# Mutating a nanobody against a DUF6941 family protein

The starting design was a nanobody set against several strands, loops and a helix of a DUF6941 family protein from Bacillaceae. All structures and effects on binding described here were computed, not measured.

Target sequence: MARVGYVIVCEDIFNDKEMIIKNPYNAITPYSVPGNFSFVLGFSLLELQINVPYKLKIEIHDEEGDLVIPTQELDFKFSPPTDQQVQNTMNSGPVNSGSINMDFNNIVFKKSGFHSFSVTVNNEHTNTIQIPVRASQNI

Starting nanobody: EVQLVESGGGQVETGGSLRLSCQASGSRNSILIMAWFRQRPGKEREFVATIGIFSGTATYGSSVKGRFTISRDNAKSTVYLQMNSLKPEDTAVYYCYAQQIFSGSWGQGTQVTVSS

Predicted starting complex, target first:
């Protein structure tokens, strides 16, 4: 059963020879609130199987429980782009894990306070982190 | 995005061996699987071998099972294809393939020619 591993909000993630997480955010700090902020959401999915369909769901809620952006839903099935016989041979392939980095550019944060960032796989497993949002002009 | 560089192709006589390498770089997302495919003259691209990057588990096409071995060196972001007991029908362009969660990437290929 697929699971969500780590979840992190940061400036960027590089995956050259090894994964490097640039500036994990302890806070999201647009100049003002309401205001725009860009970040990378990095997370891992664990126990993935070849040719198995999965649904990924990303949700960001403010402290009052309101969505910051529309819920992000993505369907995926990882398999080589080959003929069906090859895909069938790989259908019970190895259990895999992977890190995923999603860019969120110019996201409008309308409220300050702790926001939740949730990653869900197949409506079966969710990992959630909380990051405070506050205006940097008040620093 | 992901850059895949194959090496190790060339000419070899029937019964000989070659070792192909594929090095991955520039990935923002984890590579979950790496694989070798080949395209023989006049044929469609066909599966040769795959390896789970984290599990190390390998699967082979029936025509190469027992003769070819896929392996990995995660510290070098590299997978290898050891090809033994080569036959003229193994003559092909060999392509490296990397699967990330939402996309796949192909190398440019390396020619393997097996003479009789």
């Amino acid at each position: 059963m697929a699971r969500v591993g780590y979840v992190i909000v940061c400036e960027d993630i590089f995956n050259d020879k090894e994964m490097i997480i640039k500036n994990p955010y302890n806070a999201i700090t647009p100049y003002s609130v309401p205001g725009n902020f860009s970040f990378v959401l990095g997370f891992s999915l664990l126990e993935l199987q070849i040719n198995v369909p999965y649904k990924l769901k990303i949700e960001i809620h403010d402290e009052e429980g309101d969505l910051v952006i529309p819920t992000q839903e993505l369907d995926f099935k990882f398999s080589p782009p080959t003929d069906q016989q090859v895909q069938n041979t790989m259908n019970s392939g190895p259990v895999n894990s992977g890190s995923i980095n999603m860019d969120f550019n110019n996201i409008v944060f309308k409220k300050s306070g702790f926001h939740s960032f949730s990653v869900t796989v197949n409506n079966e497993h969710t990992n959630t982190i909380q990051i405070p949002v506050r205006a940097s002009q008040n620093i | 995005e992901v850059q895949l560089v194959e090496s190790g192709g060339g000419q070899v006589e029937t019964g000989g061996s070659l070792r192909l390498s594929c090095q991955a770089s520039g990935s923002r997302n984890s590579i979950l699987i790496m694989a070798w495919f080949r395209q023989r003259p006049g044929k469609e691209r066909e599966f040769v071998a795959t390896i789970g990057i984290f599990s190390g588990t390998a699967t082979y096409g029936s025509s190469v099972k027992g003769r070819f071995t896929i392996s990995r060196d995660n510290a070098k972001s590299t997978v290898y294809l050891q090809m033994n007991s080569l036959k003229p029908e193994d003559t092909a362009v060999y392509y490296c393939y990397a699967q990330q969660i939402f996309s796949g990437s192909w190398g440019q290929g390396t020619q393997v020619t097996v003479s009789s």

Numbering runs sequentially along each chain, without an antibody scheme. In CDR1, Arg28 formed salt bridges with the target's Asp12 and Asp103, while Asn29 and Ser30 hydrogen-bonded to the strand carrying Ser99 and Asn101. In CDR3, Ile101 and Phe102 shared a hydrophobic patch made of the target's Leu74, Phe76 and Ile100. CDR2 and the framework reached the target's Pro81 loop and Met90 helix.

Each mutant was built on and compared with the best design so far, called the reference.

## Phenylalanine 54 to glutamate

When this CDR2 mutation was modeled, the complex was stabilized. Phe54 had only rested against the target's Ser97, whereas Glu54 hydrogen-bonded to both its side chain and its backbone. A carboxylate probably suited this polar strand position better than a ring. The binder's Ile101 and Phe102 also gained contacts, and the mutant became the reference.

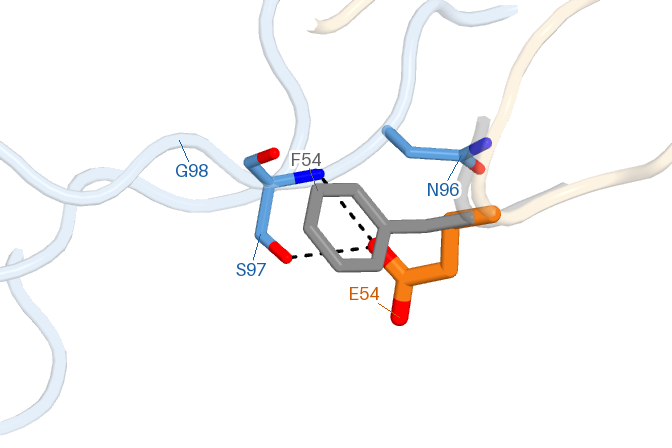
Phenylalanine 54 to glutamate near Asn96, Ser97 and Gly98, with the old side chain gray, the new one orange and target residues blue. In every panel, a dashed line is a polar contact in that particular model; the text follows the consensus of the predictions, so the two can differ.

## Tyrosine 97 to leucine

Predicted binding dropped with leucine at this CDR3 position. Both side chains touched the target's Pro81, so the contacts alone did not explain the loss. Aromatic rings stack well on proline, and leucine may have been a poorer substitute.

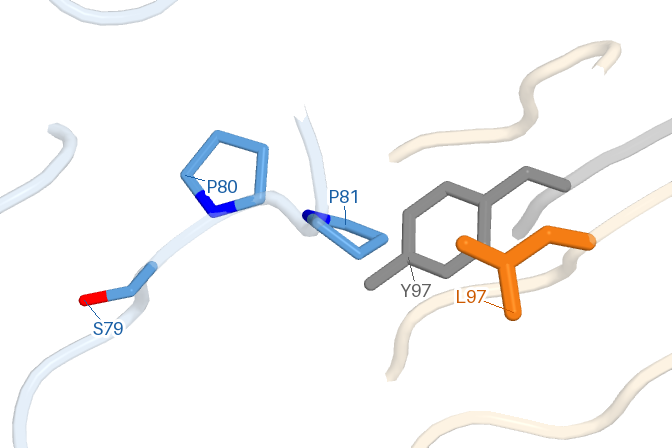
Tyrosine 97 to leucine beside the target's Ser79, Pro80 and Pro81.

## Serine 30 to histidine

This CDR1 mutation greatly reduced predicted binding, and the mutant could not be placed reliably on the target. Ser30 had lain against the target's Gly98 and Ser99, hydrogen-bonding to the latter through both backbone and side chain. So close an approach probably left no room for a ring.

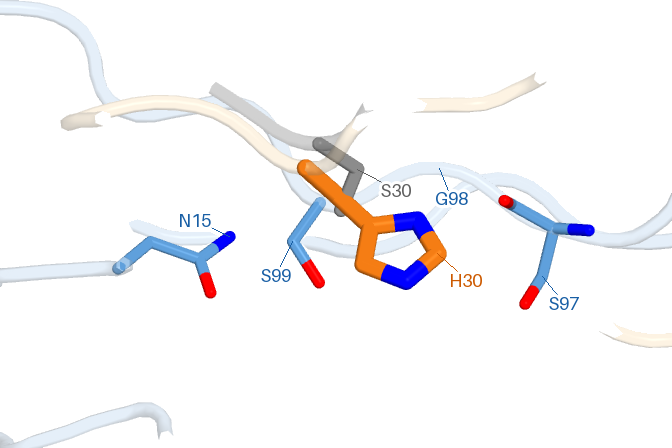
Serine 30 to histidine near the target's Gly98 and Ser99.

## Phenylalanine 102 to lysine

Lysine at this CDR3 position was predicted to be detrimental. Phe102 had covered the target's Leu74, Phe76 and Ile100, but Lys102 reached only Leu74, and the neighboring Ile101 lost contacts too. A flexible, charged side chain seemed a poor cover for this greasy patch.

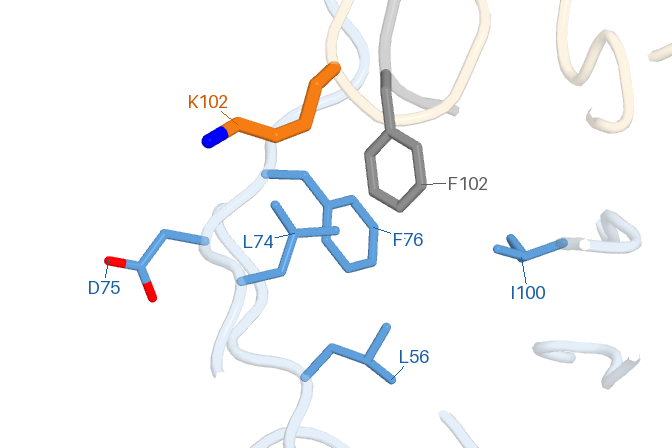
Phenylalanine 102 to lysine by the target's Leu74, Phe76 and Ile100.

## Leucine 32 to arginine

Modeling arginine at this CDR1 position destabilized the complex. Arg32 kept leucine's contact with the target's Phe78 and added a hydrogen bond to the Ser97 backbone. However, the binder's Glu54 lost its own bond to that backbone, and Phe37 and Thr50 lost contacts. The long side chain may have gained its bond at the expense of the surrounding fit.

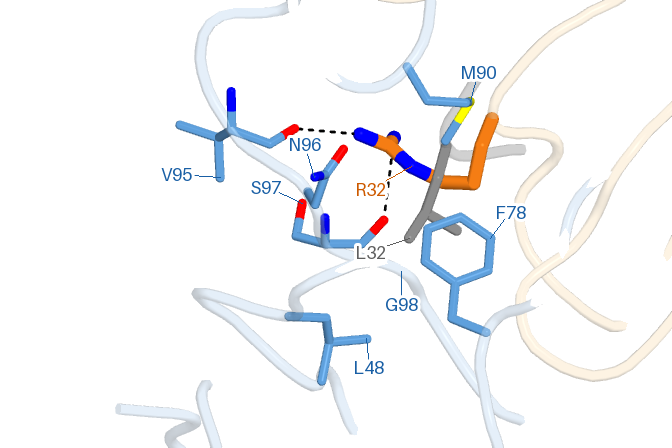
Leucine 32 to arginine near the target's Phe78 and Ser97.

## Serine 30 to glutamine

Computed binding fell steeply with glutamine here. Gln30 still touched the target's Gly98 and Ser99 and bonded to the Ser99 backbone, but the backbone-to-backbone pairing and the bond to the Ser99 hydroxyl were gone. As with histidine, extra bulk probably kept CDR1 from settling against the strand.

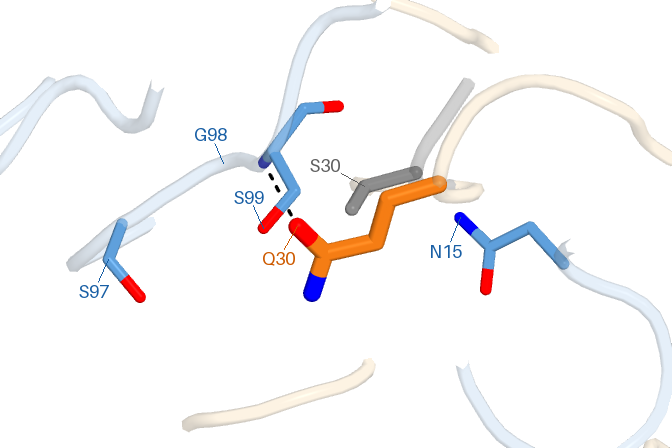
Serine 30 to glutamine alongside the target's Gly98 and Ser99.

## Asparagine 29 to tryptophan

This CDR1 mutation sharply reduced predicted binding and left no trustworthy model of the complex. Asn29 had hydrogen-bonded to the backbone of the target's Asn101. A large indole was unlikely to reproduce the geometry of that small amide.

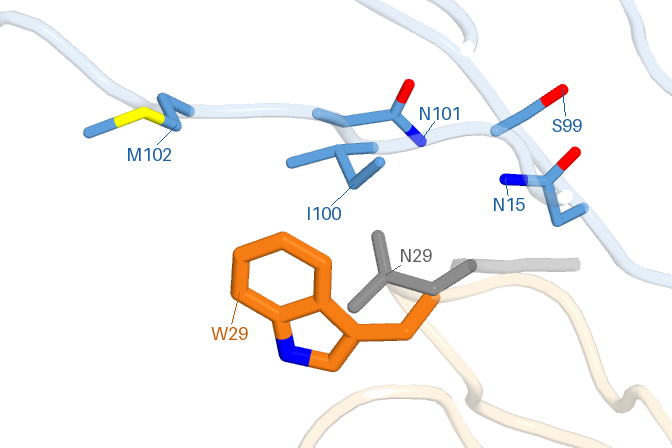
Asparagine 29 to tryptophan near the target's Ile100 and Asn101.

## Tyrosine 97 to glutamine

Glutamine here was detrimental to modeled binding. Tyrosine's contact with the target's Pro81 disappeared, and Gln97 found no lasting partner. The binder's Phe47 picked up Pro81, but Phe37, Gln99 and Ile101 each lost contacts. Together with the leucine mutant, this suggested a preference for a ring.

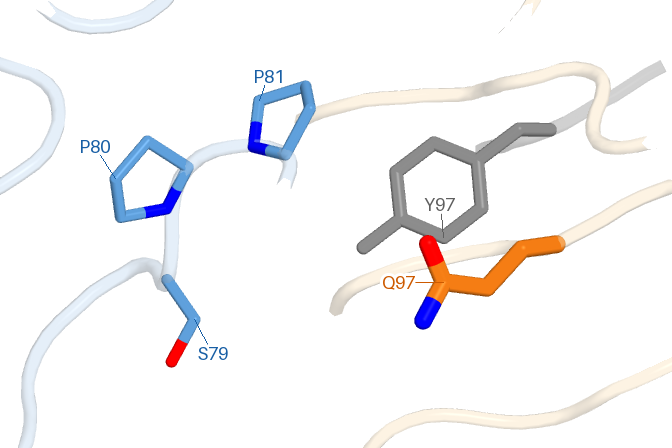
Tyrosine 97 to glutamine beside the target's Pro80 and Pro81.

## Serine 55 to arginine and isoleucine 101 to phenylalanine

When these mutations were modeled together, the complex was stabilized. In CDR3, Phe101 kept isoleucine's contacts with the target's Leu48, Phe76, Gly98 and Ile100 and extended to Leu45 and Ser99, plausibly filling the hollow more completely. In CDR2, Ser55 had made no stable contact, and Arg55 only grazed the target's Pro94 and Val95. Neither mutation was tested alone, so the credit could not be divided. Both entered the reference.

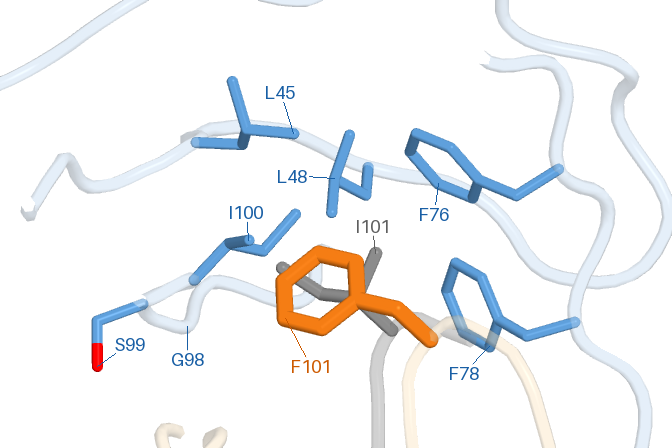
Isoleucine 101 to phenylalanine among the target's Leu45, Leu48, Phe76 and Ile100.

## Threonine 59 to glutamate

Predicted binding dropped a long way with this CDR2 mutation. Thr59 had touched Thr89 on the target's helix, while Glu59 lay against Met90 instead, and the binder's Phe37 and Gln99 lost contacts. Placing an unpaired charge beside methionine was probably costly.

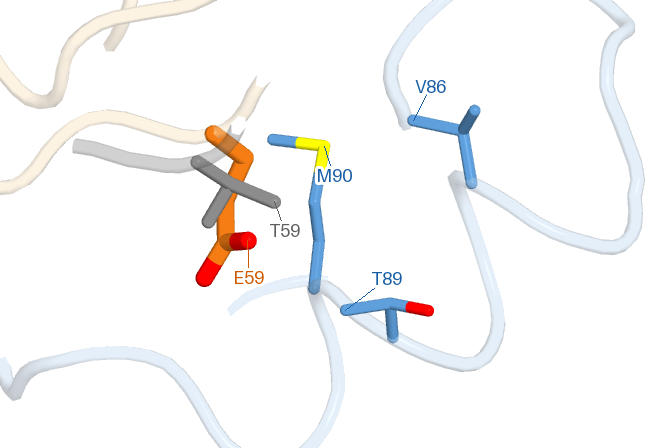
Threonine 59 to glutamate by the target's Val86, Thr89 and Met90.

## Threonine 50 to valine

This CDR2 mutation did essentially nothing to computed binding. Valine, close to threonine in shape, kept the contact with the target's Met90 and added Pro80, while small gains and losses appeared elsewhere. The hydroxyl seemed dispensable, but the reference kept Thr50.

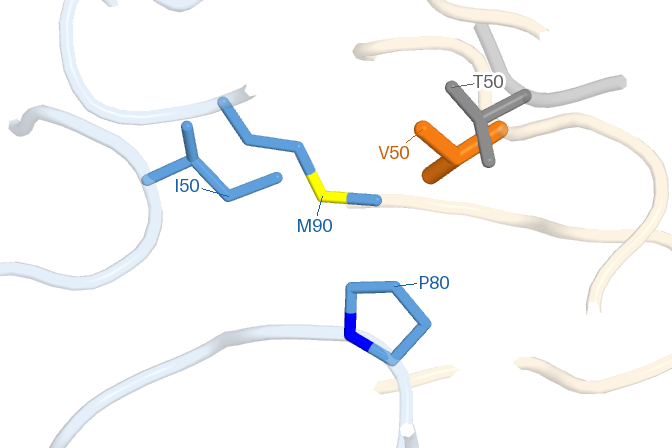
Threonine 50 to valine near the target's Pro80 and Met90.

## Leucine 32 to valine and tyrosine 97 to valine

This pair was predicted to be strongly detrimental. Val32 retained the contact with the target's Phe78 and added Asn96. Val97 only brushed Pro81, where tyrosine had covered both Pro80 and Pro81. Losing the ring fitted the earlier results at position 97, although Val32 may have contributed too.

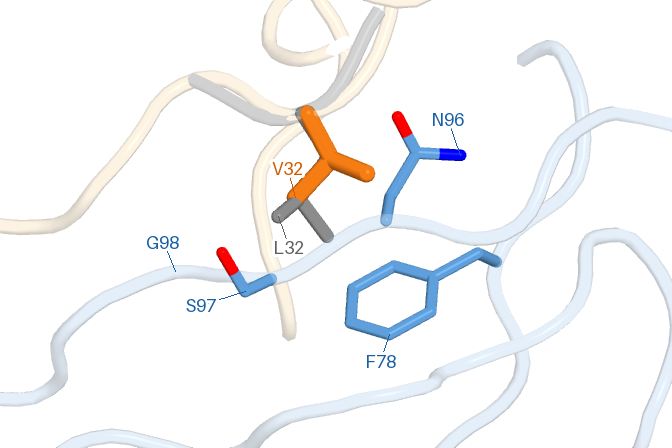
Leucine 32 to valine near the target's Phe78 and Asn96.

## Glycine 52 to leucine

With leucine modeled at this CDR2 position, the complex was stabilized. Gly52 had made only glancing contact with the target's Asn96, whereas Leu52 reached Met90 on the helix. The new side chain probably filled empty space and buried more of the methionine. This mutant became the reference.

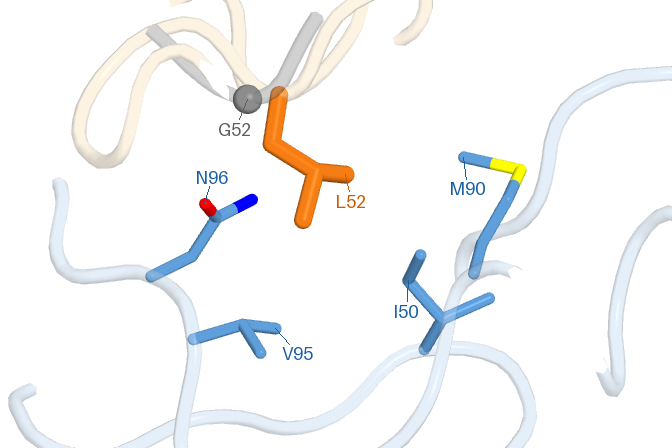
Glycine 52 to leucine near the target's Met90 and Asn96.

## Leucine 32 to arginine, with Leu52 present

Predicted binding fell steeply with arginine in this background, and no dependable binding arrangement emerged. Leu32 had sat against the target's Phe78, with its backbone bonded to Asn96. Arginine had already fared poorly here, and the mutations adopted since may have left it even less room.

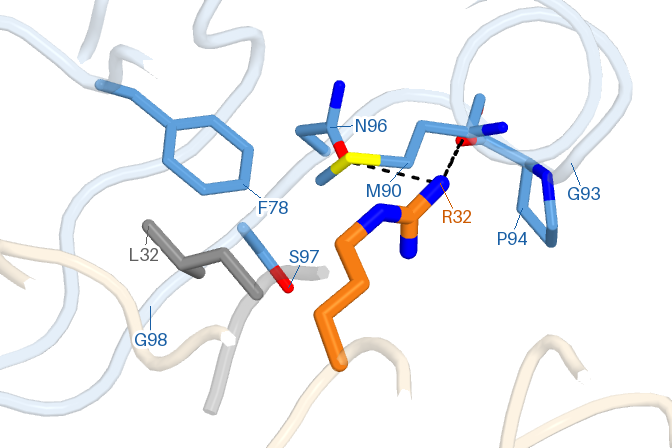
Leucine 32 to arginine among the target's Phe78, Asn96 and Ser97.

## Arginine 55 to leucine

This mutation greatly reduced modeled binding. Leu55 actually sat more firmly against the target's Pro94 and Val95 than arginine had, although the binder's Ile33 lost Met90 and Gln99 lost Ser79. The contacts did not readily explain so large a drop, but they warned against dismissing a residue because it makes little contact.

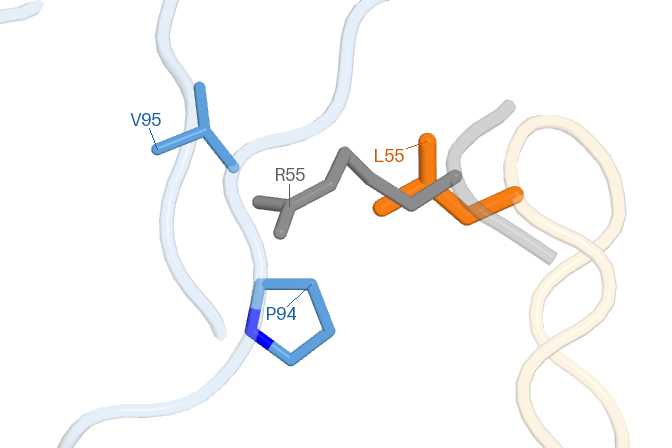
Arginine 55 to leucine beside the target's Pro94 and Val95.

## Serine 27 to asparagine

Asparagine at this CDR1 position was detrimental in the prediction. Ser27 had skimmed Asn15 and Asp16 in a target loop, and Asn27 skimmed only Asn15. That small difference offered no clear explanation.

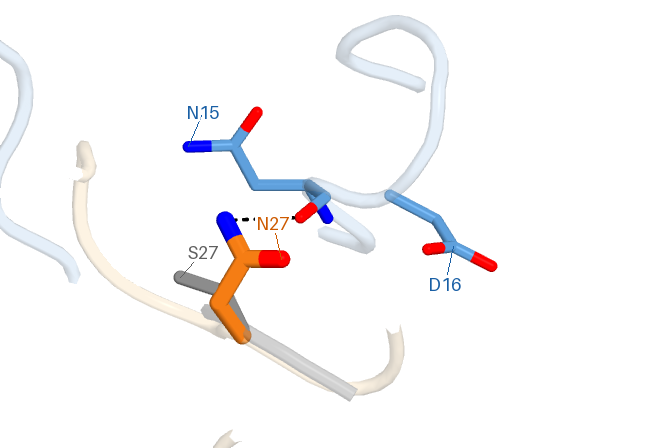
Serine 27 to asparagine near the target's Asn15 and Asp16.

## Asparagine 29 to serine and phenylalanine 101 to isoleucine

When this pair was modeled, the complex was severely destabilized. Ser29 lost asparagine's hydrogen bond to the target's Asn101 backbone and its close contact with Ile100, and the adjacent Arg28 lost a backbone bond to Asn15. The binder's Ile101 no longer reached the target's Leu45 or Ser99. Either mutation, or both, could have been responsible.

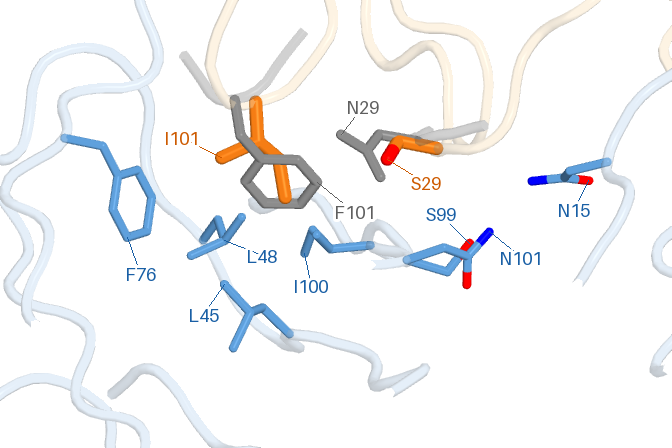
Asparagine 29 to serine and phenylalanine 101 to isoleucine, with the target's Leu45, Phe76, Ile100 and Asn101.

## Asparagine 29 to glycine

Computed binding dropped sharply with glycine here. Gly29 formed a backbone bond to the target's Asn15, but Arg28 lost its own, and asparagine's contacts with Ile100 and Asn101 vanished. Since both larger and smaller replacements had fared badly, the reach and hydrogen bonding of the amide seemed to matter.

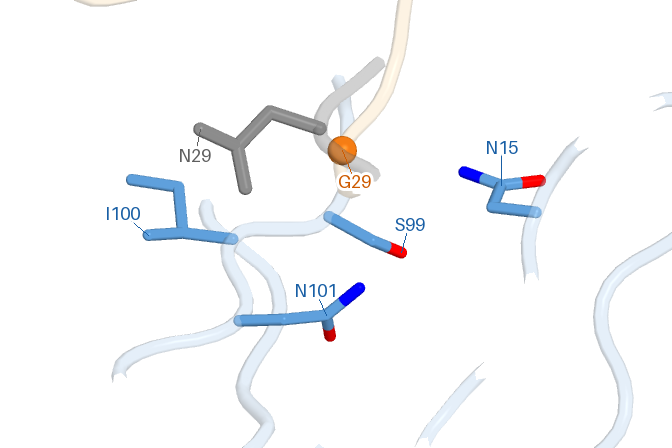
Asparagine 29 to glycine near the target's Asn15, Ile100 and Asn101.

## What this target wants from a binder

The best design carried phenylalanine 54 to glutamate, serine 55 to arginine, isoleucine 101 to phenylalanine and glycine 52 to leucine. It was predicted to bind far better than the starting nanobody, with a confidently modeled interface.

Final nanobody: EVQLVESGGGQVETGGSLRLSCQASGSRNSILIMAWFRQRPGKEREFVATILIERGTATYGSSVKGRFTISRDNAKSTVYLQMNSLKPEDTAVYYCYAQQFFSGSWGQGTQVTVSS

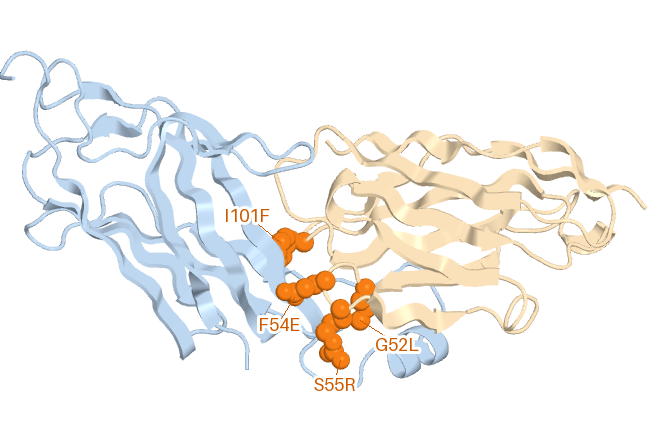
The final complex, with the target pale blue, the binder pale orange and side chains that differ from the start as orange spheres.

Along the target's strand from Ser97 to Asn101, the predictions favored precisely sized polar residues: Asn29, a small Ser30 and a hydrogen-bond acceptor such as Glu54. Arg28 held its salt bridges to Asp12 and Asp103 in the final model, though it was never varied.

On the hydrophobic surfaces, they favored aromatic rings, with Phe101 and Phe102 around the target's Phe76 and Ile100, and Tyr97 over Pro80 and Pro81. Leucine suited position 32 against Phe78 and position 52 against Met90, while position 50 accepted threonine or valine. Arg55 was adopted together with Phe101 and was preferred to leucine despite its light contact.

The predictions argued against bulk at position 30, replacing Asn29, Ser27 or the Tyr97 ring, and putting arginine at 32, glutamate at 59 or lysine at 102. A new contact was not enough by itself, since several mutants gained one and were still predicted to bind worse.